Designing a minibinder against bacterial dihydroorotate dehydrogenase

How does a small helical protein hold on to a surface that is mostly greasy but studded with charges? That is the problem posed by this site on bacterial dihydroorotate dehydrogenase (quinone), an enzyme of pyrimidine synthesis. Its helices expose leucine, isoleucine, alanine and phenylalanine, with arginines among them and a loop at the start of the chain.

The target sequence is: MRDPYRIIWPLLRLIDPETAHRRALQALHLCECIPGQLGTEFLERAFAVRDPRLAVTAFGLRFPNPVGLAAGLDKDAHAPGAFAAMGCGFVEAGTVTPLPQPGNPRPRMFRLIEDAGLINRLGFPGVGVERVRARLWKWRDGLPGGAILGINIGKNSSTPLEAATTDYVAVFDAIYDLAGYVAINVSSPNTQGLRTLQARDALTTIAGAVIARRDLARRAIGRRIPVLVKISPDLDEPSLAAVIEACRDTGIDGLIATNTTTNREGLGSHHRGETGGLSGAPLSNRSRTVLDWLVREAGSNLPIVSVGGIMTAQDARQRLEAGATLVQVYTGMVYAGPALPGAICRELLRQ

The starting binder, 84 residues in three helices, is: MKEKKEKELKEIGVVFGFYFMKSKYALKNAKEEGDKELEKIHKEFYRFFKKMFFLIMKELLTEIGDKELLKWIEEEEFFDDEEE

Folding the sequences together gives this model.
Amino acid sequence: MRDPYRIIWPLLRLIDPETAHRRALQALHLCECIPGQLGTEFLERAFAVRDPRLAVTAFGLRFPNPVGLAAGLDKDAHAPGAFAAMGCGFVEAGTVTPLPQPGNPRPRMFRLIEDAGLINRLGFPGVGVERVRARLWKWRDGLPGGAILGINIGKNSSTPLEAATTDYVAVFDAIYDLAGYVAINVSSPNTQGLRTLQARDALTTIAGAVIARRDLARRAIGRRIPVLVKISPDLDEPSLAAVIEACRDTGIDGLIATNTTTNREGLGSHHRGETGGLSGAPLSNRSRTVLDWLVREAGSNLPIVSVGGIMTAQDARQRLEAGATLVQVYTGMVYAGPALPGAICRELLRQ
Amino acid sequence: MKEKKEKELKEIGVVFGFYFMKSKYALKNAKEEGDKELEKIHKEFYRFFKKMFFLIMKELLTEIGDKELLKWIEEEEFFDDEEE
């Protein structure tokens, strides 16, 4: 049988990217709403590849497979159960901010078809942590297939950089009991000045405060919540080394590498001049270079979740072979379709 | 009025496109596993969602006036029917 995404993808291009995304999430959410788990069971029949040989232990957690949904695709936790039922081994909601905010003006997402890329300048639009908590409460006893729930946390655009720690702590305190892990986002290019929080002193302050709250949370719920940091692809080597040192000094459990890039070299699309973060195939080489550097310099004590330009099952295998502990997809699902996580799992089971 | 209809067709088309895709994958997997009962169930879902998706998209393309893409989608619908 021919892949139906061959027909779907050319027709999706008639629809602006954000509208198509929103309606796809709605279709997935409707599957979660069907009583008796029938909707999620049908999602599993269509998409999921389940096999115990795929399981990965990382951060003291058992991931059913190493393939996750990157933060940004399901910002407000609209369909985390559906993505887990589709075969993701973990699902990262967010970025979540303390208060609701509208994000940047639309249009704020652009398909770079000729480059197999996306540019986004979303600016953390979202419903705020209170509403995200209410949605995630449904999944407090676990996601389909035993998938791990990650929650990516950030600051509101209105919060000044010198007060940023307060926002990260506020989100952590509001959701820690629902999280399998928490990821600190200091790397989105779409919030002014946010990436300056990757500097050693700023990162140490924010990570230290969140880790202190994690230690209090352990006393409250009896389990240790891993805390990761998501970093920019655009850091130079001294800046990457400074991130590793801040993570070691504070007890951060791992890195997500990488967020999107502001680099525009080599693009053919007429959208190449749009401001925002670039993802997809154009990010692939840079994200791989950062992975290779981090594996060499950070060693096994700081595991890496690799993301950025994973467009095929082979891409994902290569990242894992290069030393990534886990991988995440976003733009690869846009171009290759929602069956990409299952295709990755099948690729990993070969041999 | 025309703009509202186009918007509604686009939005409904995304939803039915997802269910067409889901049902086709589920049918493929039921066939490969040899599960005849699931194959029968998912074949009916596939037939329904395929029919609805192609109706919605043909209506959209007629409203937009894209004759080339309308011809292409009619050819793709015919080819997909032969694979059944």

All structures and outcomes here are computed, so every effect on binding is a prediction and none is a measurement. Each round makes one replacement in the running best, initially the starting binder, and compares the two.

1. The binder's Trp72, in its third helix, rests against the target's Ile7, Pro10 and Leu11. What happens if we change Trp72 to Phe? The predicted stability of the complex is about the same, and the running best stays. Phe keeps Ile7 and Pro10 but gives up Leu11, which the binder's Leu61 now meets. A smaller aromatic ring appears sufficient.

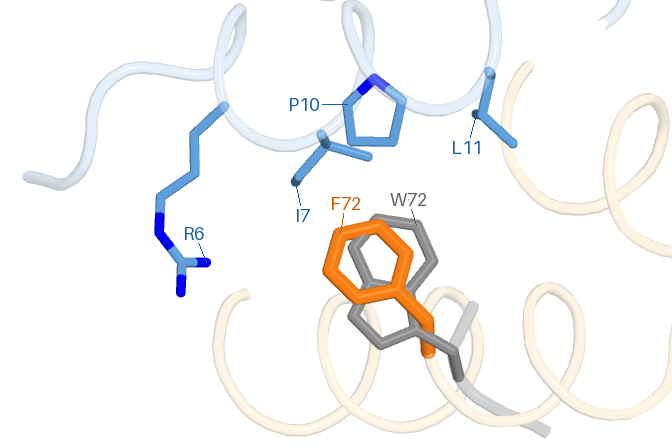
Trp72 to Phe beside the target's Ile7, Pro10 and Leu11, with the old side chain gray, the new one orange and target residues blue. Here and below, any dashes link polar atoms that lie close in one sampled model; the text follows the consensus of the predictions, so the two can differ.

2. In the binder's first helix, Lys24 lies against the target's Met1 and Pro4 and hydrogen bonds to the backbone of Arg2. What does reversing the charge, Lys24 to Glu, do? It is predicted to destabilize the complex severely and is dropped. No reliable binding arrangement emerges. Glutamate cannot donate a hydrogen bond to a backbone carbonyl, which may be part of the reason.

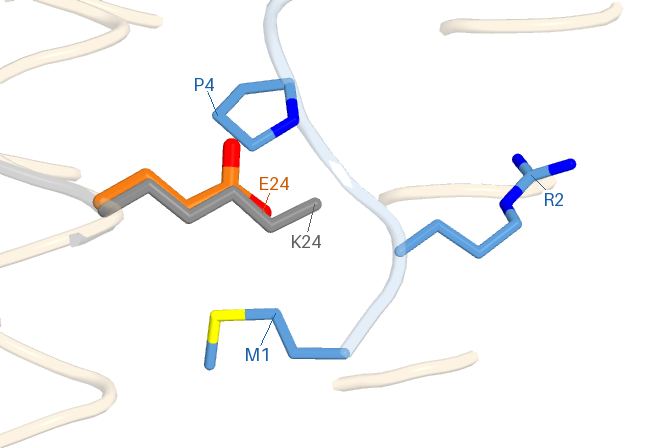
Lys24 to Glu, with the target's Met1, Arg2 and Pro4.

3. Ala30, also in the binder's first helix, has no lasting contact with the target. Does adding a hydroxyl, Ala30 to Ser, matter? By the model, the binder is about as likely to bind as before, so Ala stays. Ser only grazes the target's Arg45, which trades contact with the binder's Leu38 for Ala26. This position seems peripheral.

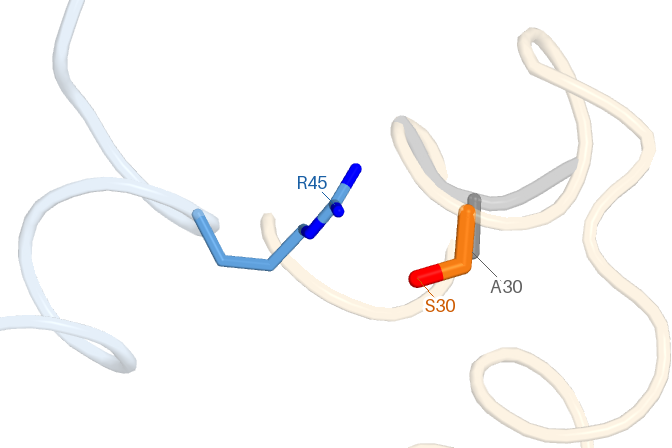
Ala30 to Ser, with the target's Arg45.

4. The binder's Val14 sits against the target's Ala20, Arg23 and Ala24, helix to helix. How does one more carbon, Val14 to Ile, fare? The variant is less likely to bind, by the model, and is set aside. Ile reaches the target's Ile15 but loses Ala24. Alanines let helices approach closely, so the larger side chain may fit this space poorly.

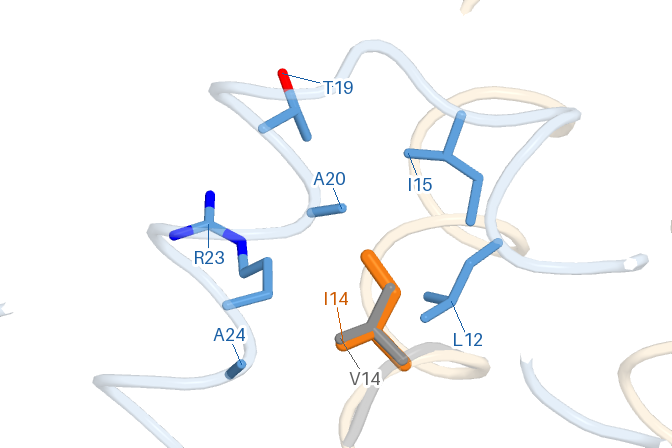
Val14 to Ile, with the target's Ile15, Ala20, Arg23 and Ala24.

5. Back at the binder's Trp72, which covers the target's Ile7, Pro10 and Leu11, what comes of Trp72 to Ile? The replacement is predicted to destabilize the complex, so Trp remains. Ile makes no persistent target contact, and the binder's Leu69 loses the target's Leu14. Since Phe is tolerated, the position probably needs the reach of a ring as well as hydrophobicity.

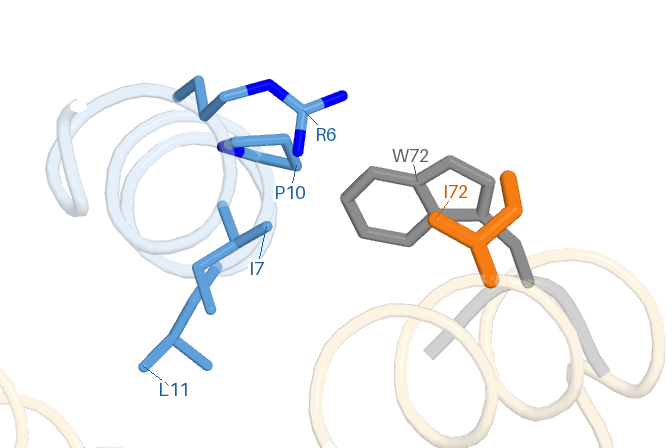
Trp72 to Ile, with the target's Ile7, Pro10 and Leu11.

6. Gly17, in the binder's first helix, just brushes the target's Ile8. What follows from giving it a side chain, Gly17 to Val? By the model, binding becomes far less likely, and the replacement is discarded. The binder has no dependable placement to inspect. Valine may crowd a spot where glycine lets the two surfaces come close.

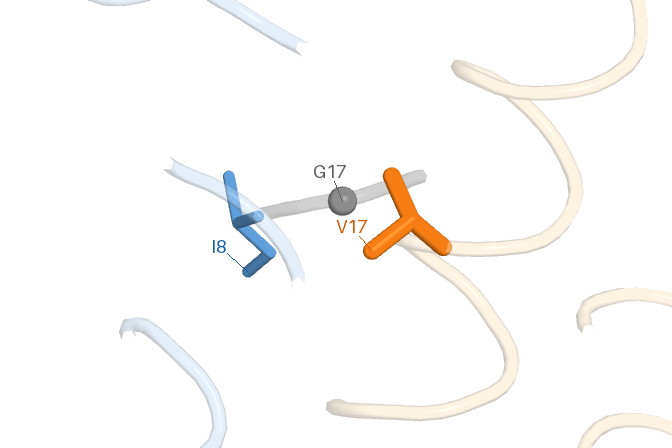
Gly17 to Val, with the target's Ile8.

7. The binder's Val15 contacts the target's Ala27. What is the effect of a long, charged side chain, Val15 to Arg? A less stable complex is predicted, and Val stays. Arg only skims the target's Gln26 and Ala27, while the binder's Tyr19 loses its hydrogen bond to the Ala27 backbone and its contact with Cys31. Compact, nonpolar valine apparently seats this stretch of helix better.

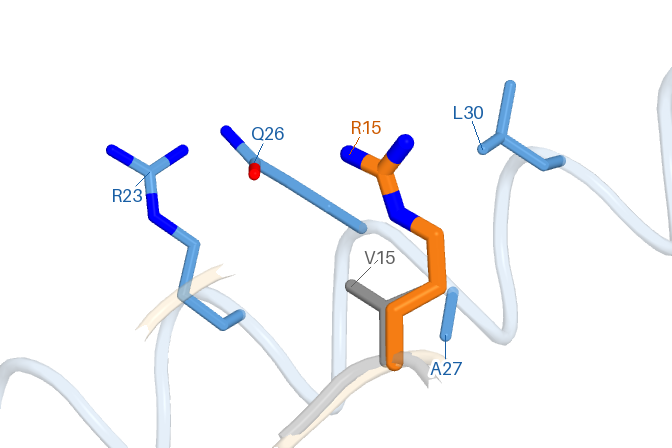
Val15 to Arg, with the target's Arg23, Gln26, Ala27 and Leu30.

8. The ring of the binder's Phe20 lies on the target's Pro4 and Ile8. Where does Phe20 to Val lead? It is predicted to destabilize the complex greatly and is not kept. Val hardly reaches either partner, the binder shifts, and its Val14 loses the target's Arg23 and Ala24. The ring likely fills a space that helps position the whole first helix.

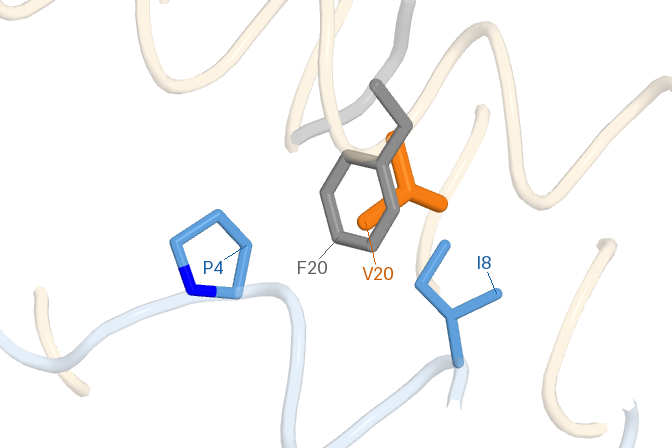
Phe20 to Val, with the target's Pro4 and Ile8.

9. Glu76, in the binder's third helix, forms a salt bridge with the target's Arg6 and leans on Ile7. What if the acid is shortened, Glu76 to Asp? The variant is much less likely to bind, by the model, so Glu remains. No trustworthy complex is obtained. With the charge unchanged, the cause may be shorter reach or aspartate's weaker preference for helices.

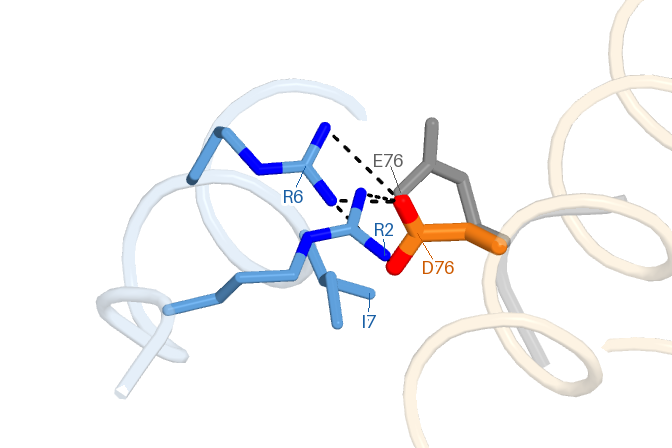
Glu76 to Asp, with the target's Arg2, Arg6 and Ile7.

10. The binder's Tyr19 touches the target's Ala27 and Cys31 and hydrogen bonds to the Ala27 backbone. How does the design respond to Tyr19 to Val? The model predicts a large destabilization, and the running best stands. It finds no convincing way to place the binder. Val lacks both the ring and the hydroxyl, so we cannot tell which matters more.

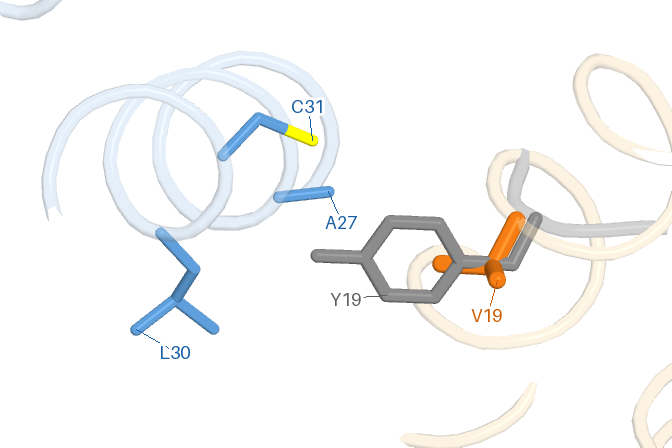
Tyr19 to Val, with the target's Ala27, Leu30 and Cys31.

11. Met52, in the binder's second helix, makes no sustained target contact. What does Met52 to Ile bring? It is predicted to stabilize the complex and enters the running best. Ile stays clear of the target too. Elsewhere, the binder's Val14, Phe18 and Glu83 gain the target's Leu12, Pro338 and Met1, respectively, while the Tyr19 contact with Cys31 and the Glu83 salt bridge to Arg2 disappear. The contacts give no direct explanation, though the binder's helices may settle differently.

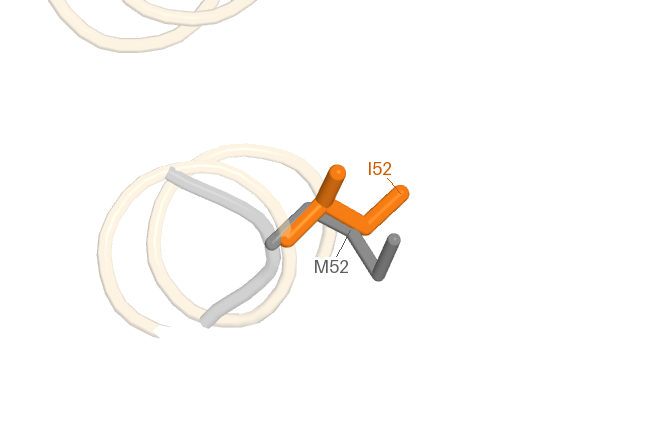
Met52 to Ile, with no target residue near enough to be drawn.

12. The binder's Tyr25 hydrogen bonds to the target's Asp3 and nestles among Pro4, Ala46, Phe47 and Ala339. What is the result of Tyr25 to Arg? Binding is far less likely, by the model, and Tyr is retained. The variant has no credible bound structure. Although arginine could in principle pair with Asp3, the largely nonpolar surroundings probably suit a ring better than a charge.

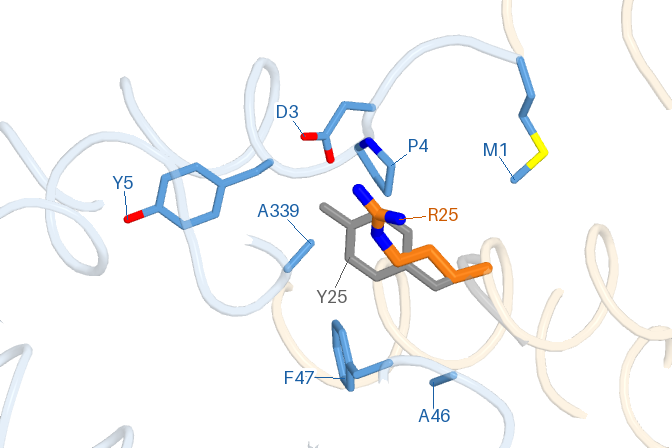
Tyr25 to Arg, with the target's Asp3, Pro4, Ala46, Phe47 and Ala339.

13. Lys28, in the binder's first helix, rests on the target's Met1. What happens with Lys28 to Phe? The new binder is more likely to bind, by the model, and becomes the running best, carrying Ile52 along. Phe keeps the Met1 contact, which the binder's Tyr25 gains and Leu27 loses. An aromatic face is plausibly a better partner for methionine than a flexible, charged chain.

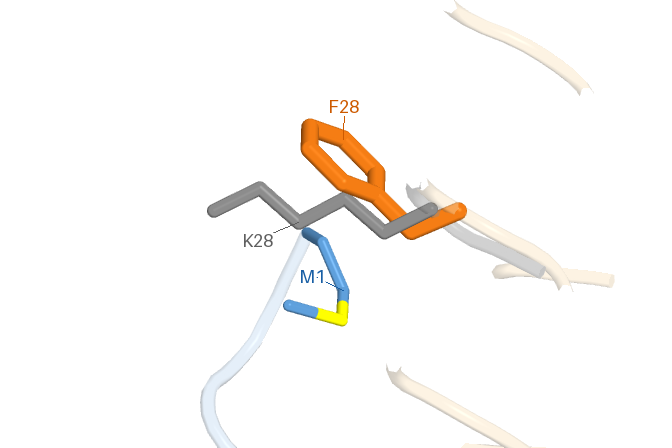
Lys28 to Phe, with the target's Met1.

14. With Phe28 in place, the binder's Tyr25 touches the target's Met1 as well as Asp3, Pro4, Ala46, Phe47 and Ala339. How does Tyr25 to Arg do in this setting? Again it is predicted to destabilize the complex sharply, and it is dropped. Arg hydrogen bonds to the Ala46 backbone but loses Asp3, Pro4 and Ala339, and it comes close to the target's Arg346. Lost packing and repulsion between like charges may both contribute.

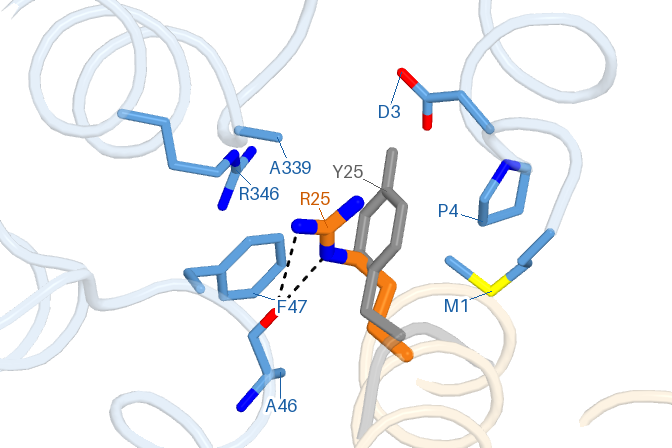
Tyr25 to Arg, with the target's Met1, Asp3, Ala46, Phe47 and Arg346.

15. The binder's Lys24 still contacts the target's Met1 and Pro4 and hydrogen bonds to the Arg2 backbone. What about Lys24 to Phe? This variant is less likely to bind, by the model, so Lys stays. Phe spreads along the target from Met1 to Pro4 without the hydrogen bond, and the binder's Tyr25 loses packing against Met1, Asp3 and Pro4. Together with the Glu result, this suggests that lysine's hydrogen bond is worth preserving.

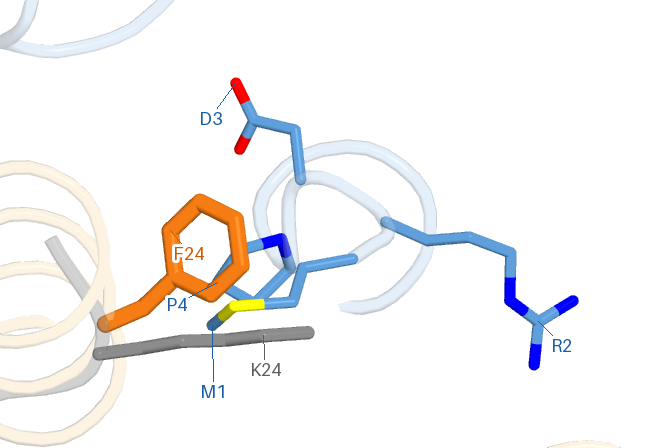
Lys24 to Phe, with the target's Met1, Arg2, Asp3 and Pro4.

16. The binder's Trp72 lies on the target's Ile7, Pro10 and Leu11. How does Trp72 to Phe compare now that Ile52 and Phe28 are present? Predicted stability is essentially unchanged, and the running best keeps Trp. As before, Phe holds Ile7 and Pro10, lets go of Leu11, and the binder's Phe20 picks up Ile7. Either ring seems to serve.

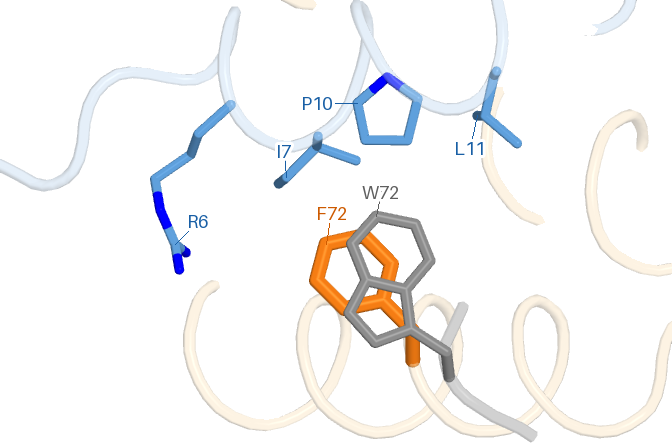
Trp72 to Phe, with the target's Ile7, Pro10 and Leu11.

17. Lys22, in the binder's first helix, lies across the target's Leu43, Ala46 and Phe47. What does trimming it, Lys22 to Ala, do? The replacement is predicted to stabilize the complex and joins the running best. Ala touches the target's Phe42 and Phe47. The binder's Phe18 gains the target's Met86, Ala26 gains Arg45, and Ser23 takes over from Phe45 against Phe42. Removing a long, charged chain from a greasy patch probably allows a closer fit.

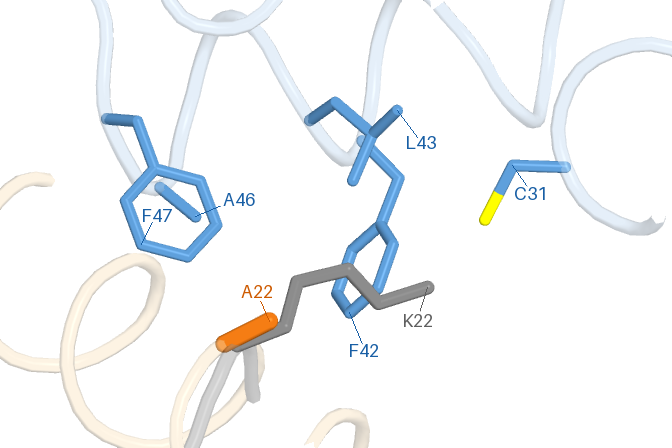
Lys22 to Ala, with the target's Phe42, Leu43, Ala46 and Phe47.

The best design overall combines Met52 to Ile, Lys28 to Phe and Lys22 to Ala. By the model, it is far more likely to bind than the starting binder, and its interface is predicted with confidence.

Its sequence is: MKEKKEKELKEIGVVFGFYFMASKYALFNAKEEGDKELEKIHKEFYRFFKKIFFLIMKELLTEIGDKELLKWIEEEEFFDDEEE

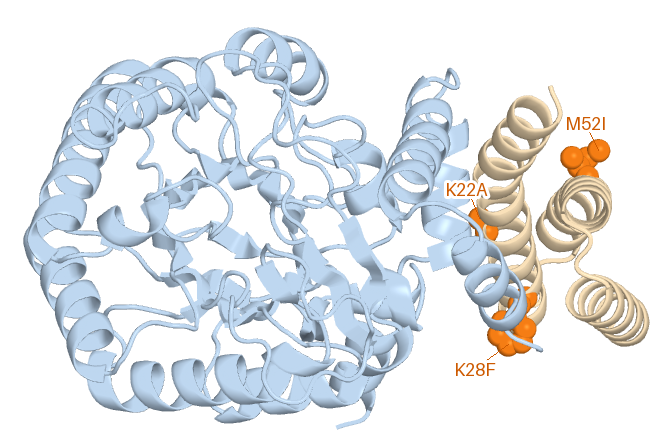
The final complex, with the target pale blue, the binder pale orange and the side chains that differ from the start as orange spheres.

So what does this target want? The predictions favor a first helix that alternates large rings with small side chains. The binder's Phe20 covers the target's Pro4 and Ile8, Tyr19 meets Ala27, Tyr25 fits between Asp3 and the patch around Phe47, and Phe28 rests on Met1. The binder's Phe18 and Met21 also make broad nonpolar contact, though neither is varied here. Between these, the predictions favor valine at binder positions 14 and 15, glycine at 17 and alanine at 22.

Near the start of the target chain, they favor polar groups with long reach: the binder's Lys24 for the backbone of Arg2, and Glu76 for salt bridges with Arg2 and Arg6. Binder position 72 does best with an aromatic ring, Trp or Phe, over the target's Ile7 and Pro10. Away from the interface, Ile is preferred to Met at binder position 52.

The predictions argue against replacing the binder's rings at 19, 20 and 72 with short branched side chains, adding bulk at 14 or 17, shortening the acid at 76, or giving up the hydrogen bond at 24. They also disfavor positive charge at binder positions 15, 22 and 25, where the target's surface is mostly nonpolar.